# Fitting a nanobody to a ferritin-like protein

How can a nanobody grip a helical surface where charged side chains lie among greasy ones? It has to cover the hydrocarbon while leaving the charges with partners or access to water. The target here is a bacterial ferritin-like domain-containing protein.

Target sequence: MKSRIFVKNLVQEIYRAHEAKKDIVLPGTQTSELPVEIIKHWLNFAVYYERTAVAFIGKWIKDYTQPDVIINFAHQIEDEANHYVWLRKHLASYGILPEDFTPPEEWRYLMEEYYPSLPTLVERLAAHNIASETGVLGFMEFNMNRFPPGIKETVAKVAKDELYHVTFGERLLIKYCITEELQEKARKATFEALDLMKKAREVFVSI

Starting nanobody: QVQLQESGGGLVQPGGSLRLSCAASGTSLFYGYLGWYRQAPGKERELVASIFGADDTEYAESVEGRFTISRDNVKNTLYLQMNSLKPEDTAMYYCRDEYRESWGQGTQVTVSS

Numbering is sequential along each chain, with no antibody scheme applied. All structures and binding changes are computed, not measured. Each trial mutates the current lead, initially the starting nanobody, and is judged against it.

## Methionine in place of Tyr99

Can methionine stand in for this CDR3 ring? It is predicted to impair binding severely. Tyrosine lies against target Lys8, Val11, Tyr15 and Glu170, whereas the mutant has no reliable pose. A flexible chain may be a poor substitute for that broad surface.

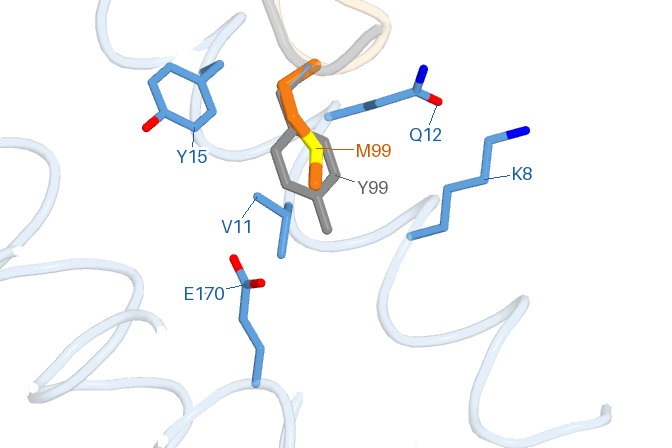
Methionine in place of Tyr99, overlaid on the earlier pose near target Val11 and Tyr15, with the old side chain gray, the new orange and target residues blue. The close-ups each come from a single predicted structure, whose polar contacts are dashed; the discussion ignores those that don't recur across predictions.

## Phenylalanine in place of Leu29

What does a ring do at this CDR1 position? It is predicted to be harmless but no real help. Phenylalanine keeps leucine's contact with target Leu163 and also reaches Leu137, yet the extra packing brings no clear gain. Leucine stays.

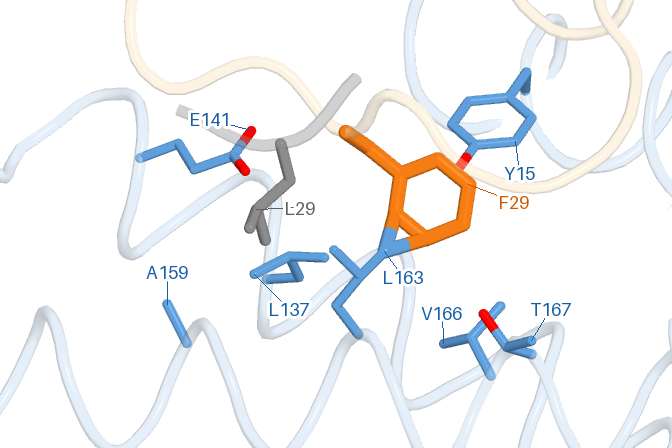
Phenylalanine in place of Leu29, near target Leu137 and Leu163.

## Isoleucine in place of Tyr31

How does a smaller, branched residue fare in CDR1? It is predicted to improve binding and enters the current lead. Tyrosine touches target Leu163; isoleucine touches both Leu163 and Tyr15. Elsewhere, binder Thr27 meets target Met144 and binder Arg100 forms a salt bridge with target Glu141. The compact side chain may let the loops settle better.

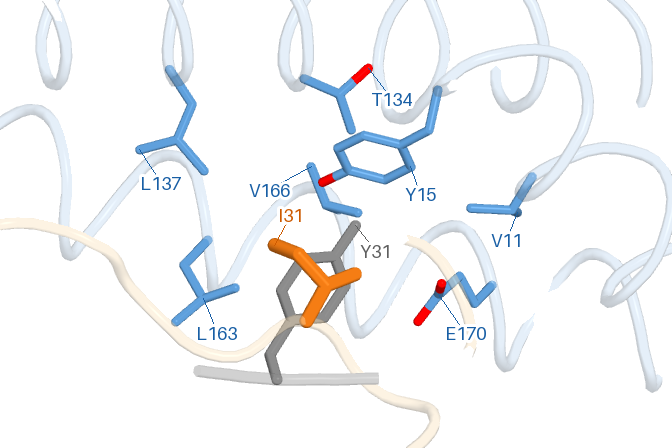
Isoleucine in place of Tyr31, near target Tyr15 and Leu163.

## Leucine in place of Ile31

Are the two isomers interchangeable? Leucine is predicted to weaken binding sharply. Isoleucine's fit against target Tyr15 and Leu163 gives way to an uncertain pose. Both are hydrophobic, so the position of the branch probably matters.

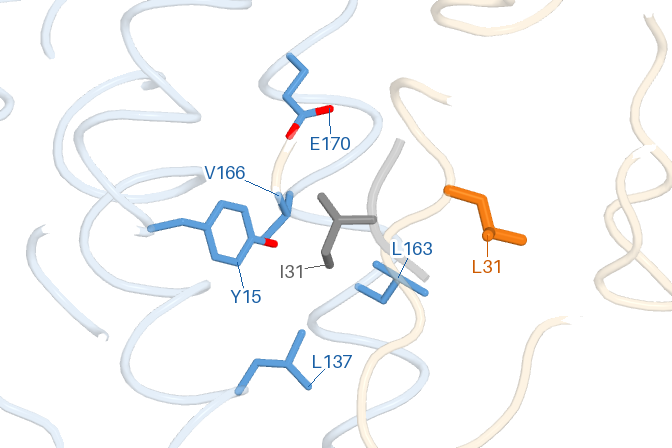
Leucine in place of Ile31, near target Tyr15 and Leu163.

## Tyrosine in place of Asp55, leucine in place of Tyr99

What follows from adding a ring in CDR2 and removing one in CDR3? The pair is far inferior by the score, with no dependable pose. Asp55 only grazes target Arg171, while Tyr99 by now adds a hydrogen bond with target Glu170 to its packing. Leucine cannot make that bond, though neither mutation is isolated.

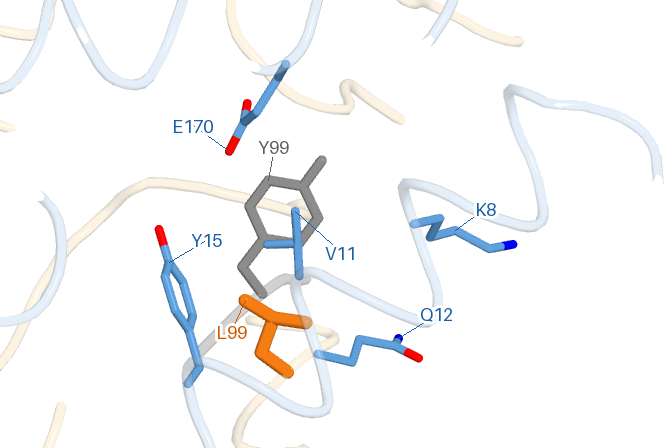
Leucine in place of Tyr99, near target Val11, Tyr15 and Glu170.

## Leucine in place of Gly53

What happens when this CDR2 glycine gains a side chain? Binding is predicted to strengthen, and the current lead takes on Leu53. Glycine has no consistent contact, but leucine rests against target Glu170 and Arg171, probably using the hydrocarbon stems of these charged residues. Binder Tyr99 also reaches target Gln12.

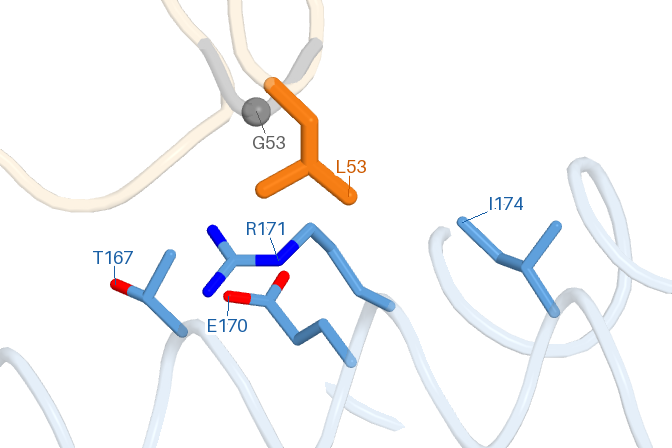
Leucine in place of Gly53, near target Glu170 and Arg171.

## Serine in place of Glu98, tryptophan in place of Arg100

Can CDR3 give up these charges? Predicted binding is about unchanged, so neither mutation is kept. The backbone hydrogen bond from position 98 to target Gln12 disappears. Tryptophan trades arginine's contacts with target Tyr15 and Glu141 for packing on Gly138 and Phe142. The pose shifts, and gains may offset losses.

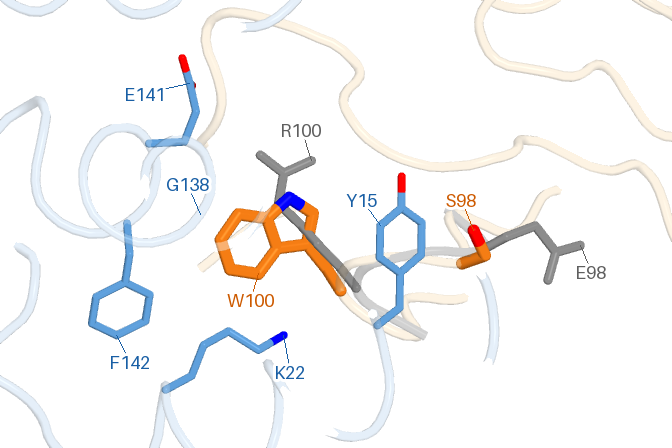
Serine in place of Glu98 and tryptophan in place of Arg100, with the old binder overlaid on the new pose near target Tyr15, Gly138 and Phe142.

## Methionine in place of Tyr99, with Ile31 and Leu53 present

Does the changed background alter methionine's effect? It is again predicted to be very harmful. The nanobody shifts, and methionine retains target Val11 and Tyr15 but loses Lys8, Gln12 and Glu170. Binder Tyr33 picks up a hydrogen bond to target Glu170, apparently without making up the loss.

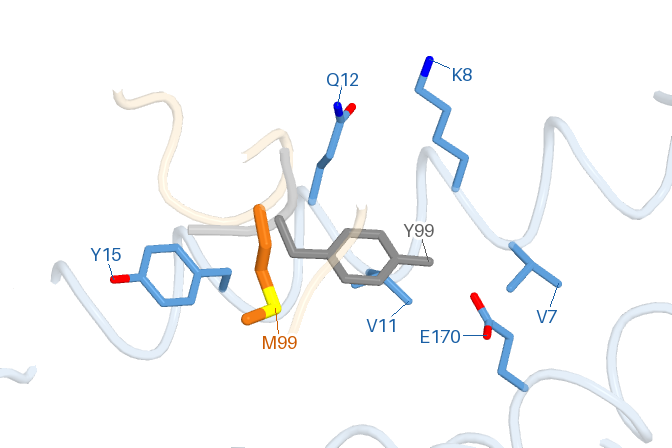
Methionine in place of Tyr99, near target Lys8, Val11, Tyr15 and Glu170.

## Leucine in place of Asp56

How does a hydrophobic residue do at this CDR2 position? It is predicted to impair binding greatly. Aspartate only brushes target Arg4 in the current lead, and leucine only brushes target Ile174, so these contacts explain little. Losing a negative charge near Arg4 may matter, as may the broken salt bridge between binder Arg100 and target Glu141.

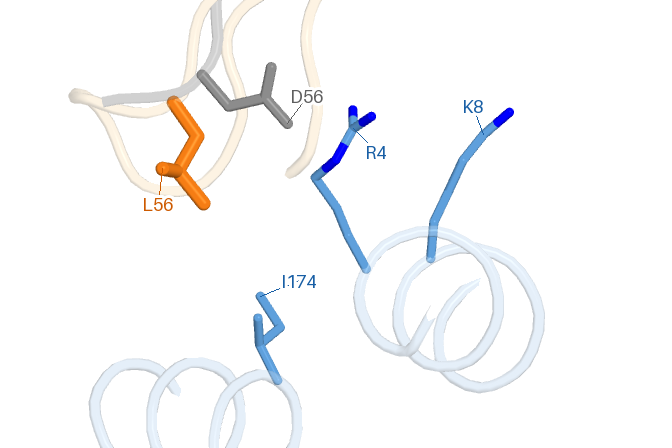
Leucine in place of Asp56, near target Arg4 and Ile174.

## Leucine in place of Phe52

Will an aliphatic side chain serve for this CDR2 ring? The mutant is far inferior by the score. Leucine keeps target Arg4 and Ile174 but loses Lys8, and CDR1 loses hydrogen bonds to target Glu141. The flat ring probably spans this patch better.

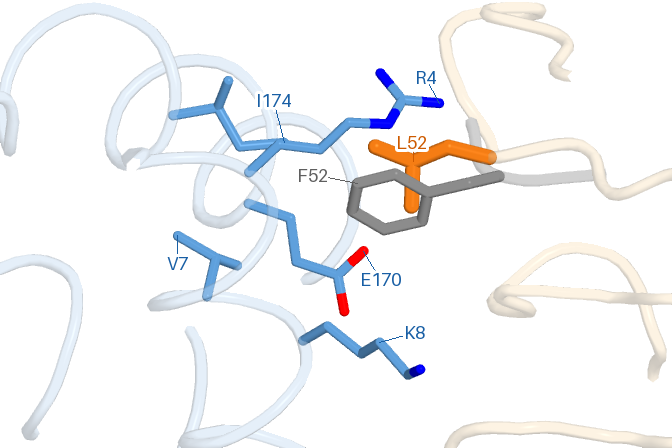
Leucine in place of Phe52, near target Arg4, Lys8 and Ile174.

## Tyrosine in place of Arg100

What does tyrosine offer here? It is predicted to weaken binding greatly. Arginine packs against target Tyr15 and pairs with Glu141; tyrosine, in a shifted pose, merely skims Glu19 and Glu141. It seems to forfeit the salt bridge without finding the alternative packing that tryptophan does.

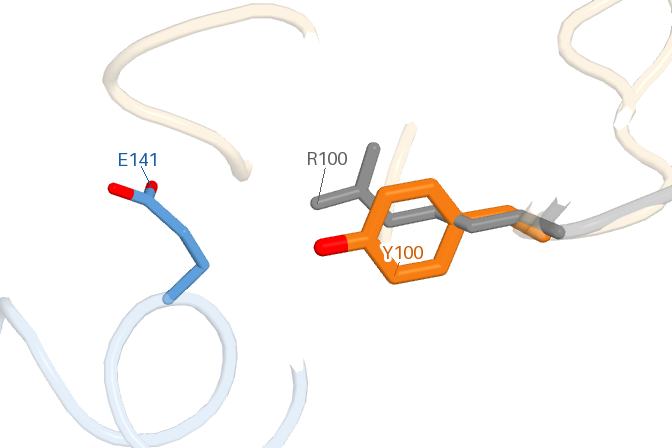
Tyrosine in place of Arg100, with the old binder overlaid on the new pose near target Glu141.

## Tryptophan in place of both Phe52 and Asp56

How does CDR2 respond to larger rings? Together they are predicted to be very harmful. Phe52's fit against target Arg4, Lys8 and Ile174 is replaced by no trustworthy pose. Crowding or the loss of Asp56's charge could be responsible.

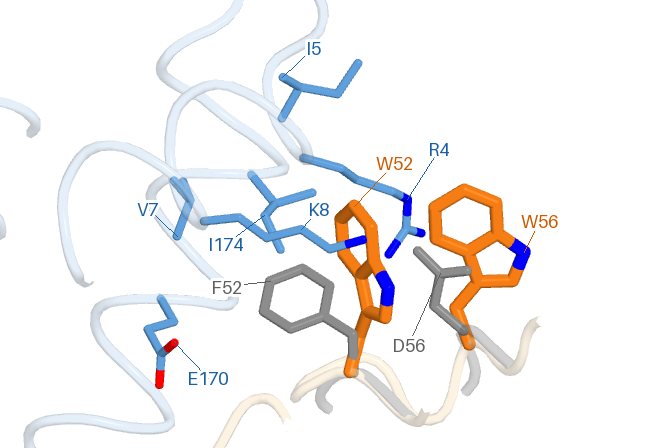
Tryptophan in place of Phe52 and Asp56, overlaid on the earlier pose near target Arg4, Lys8 and Ile174.

## Isoleucine in place of Leu53, phenylalanine in place of Tyr99

What comes of two conservative mutations? They are predicted to impair binding severely, leaving the pose unresolved. Isoleucine reshapes the side chain that meets target Glu170 and Arg171, and phenylalanine lacks the hydroxyl for bonding to Glu170. Either could contribute.

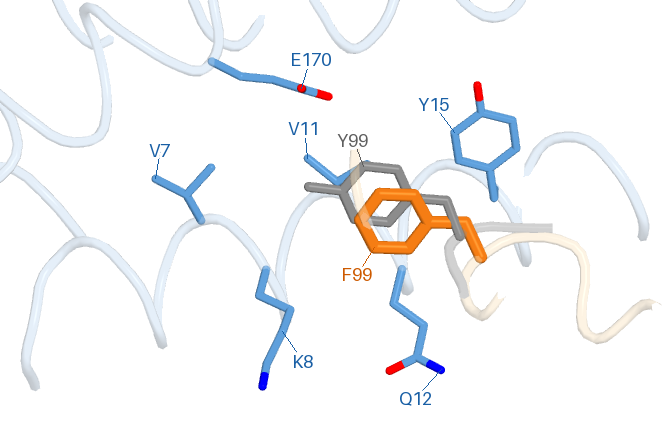
Phenylalanine in place of Tyr99, near target Val11, Tyr15 and Glu170.

## Threonine in place of Ser28, serine in place of Leu53

How do small hydroxyl-bearing residues fare? The pair is predicted to weaken binding. Threonine, like Ser28, hardly meets target Glu141. Ser53 gives up leucine's packing and only grazes target Arg171, which is the likelier cause, though untested alone.

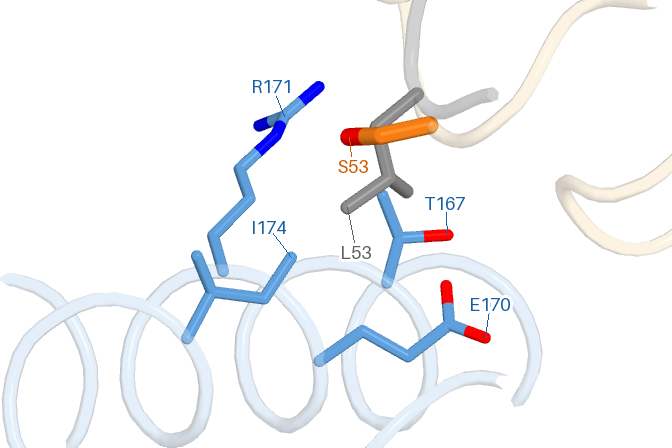
Serine in place of Leu53, near target Glu170 and Arg171.

## Tyrosine in place of Ser28, phenylalanine in place of Leu29

What do neighboring rings do in CDR1? They are predicted to be helpful, and both join the current lead. Tyr28 packs against target Glu141, which serine barely reaches. Phe29 adds packing on target Leu137 and Glu141 while keeping Leu163 and the backbone hydrogen bond to Glu141. Phe29 alone is neutral in an earlier background, so the credit stays with the pair.

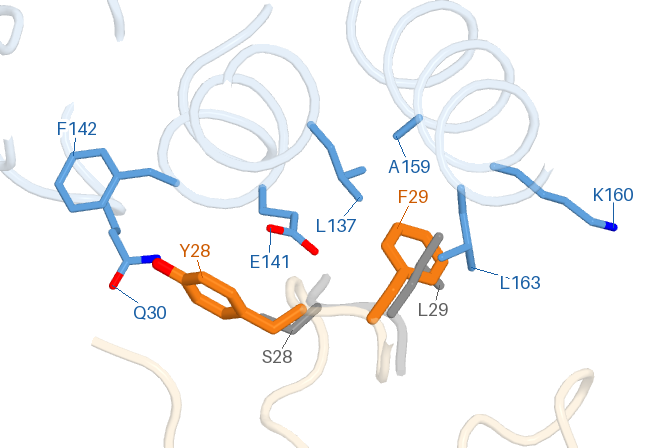
Tyrosine in place of Ser28 and phenylalanine in place of Leu29, near target Leu137, Glu141 and Leu163.

## Threonine in place of Asp56

Can a neutral polar residue serve here? Threonine is predicted to be very harmful. In the current lead, aspartate packs against target Arg4 and forms a salt bridge with it, whereas threonine scarcely makes contact. As with leucine, the missing charge is a plausible cause.

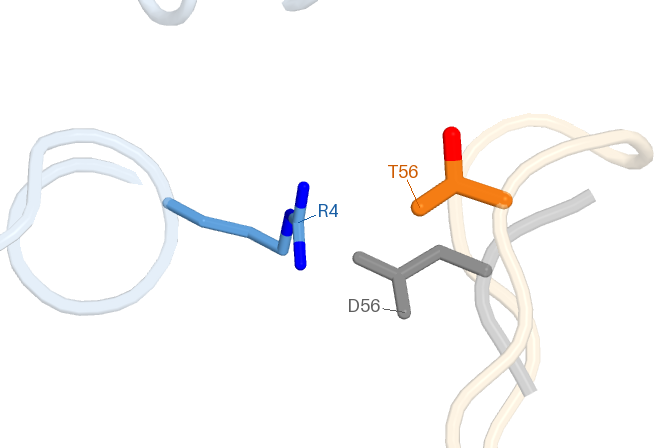
Threonine in place of Asp56, near target Arg4.

## Glutamate in place of Asp56, phenylalanine in place of Tyr99

What if the acid lengthens and the ring loses its hydroxyl? The variant is far inferior by the score. The pose shifts, with glutamate still salt-bridged to target Arg4. Phenylalanine keeps target Val11, Gln12 and Tyr15 but loses Lys8 and Glu170. This hints that the hydroxyl matters, although the longer acid may share the blame.

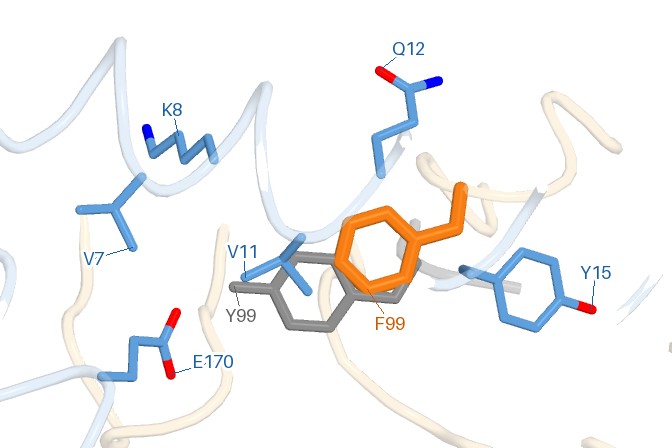
Phenylalanine in place of Tyr99, near target Lys8, Tyr15 and Glu170.

## The resulting design

The best design carries Tyr28, Phe29, Ile31 and Leu53. It is far superior to the start by the score, and its interface is predicted with confidence.

Final nanobody: QVQLQESGGGLVQPGGSLRLSCAASGTYFFIGYLGWYRQAPGKERELVASIFLADDTEYAESVEGRFTISRDNVKNTLYLQMNSLKPEDTAMYYCRDEYRESWGQGTQVTVSS

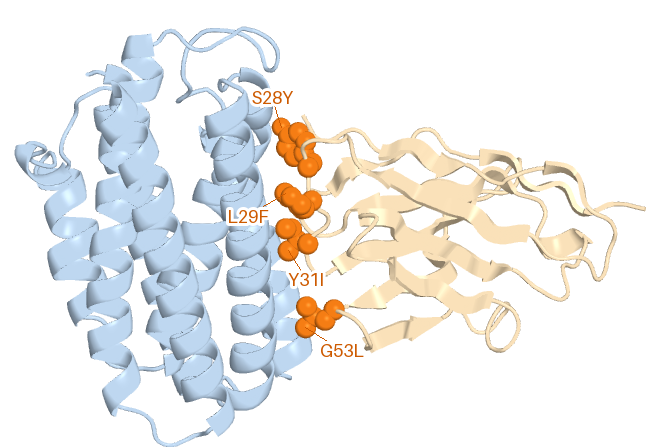
The final complex, with the target pale blue, the binder pale orange and side chains that differ from the start as orange spheres.

## What this target wants

In CDR3, the predictions favor tyrosine at 99, packed among target Lys8, Val11, Gln12 and Tyr15 and hydrogen-bonded to Glu170. Binder Arg100 and Glu101 pair with target Glu141 and Arg16, respectively, although Trp100 is tolerated alongside Ser98.

In CDR2, they favor phenylalanine at 52 across target Arg4, Lys8 and Ile174, leucine at 53 against target Glu170 and Arg171, and aspartate at 56 beside target Arg4. In CDR1, they favor isoleucine at 31 against target Tyr15, and the Tyr28 and Phe29 pair over target Leu137, Glu141 and Leu163.

They argue against replacing Tyr99, removing the charge at 56, putting tyrosine at 100, or using leucine at 31 or 52. In these models, hydrophobic packing helps only when the shape fits.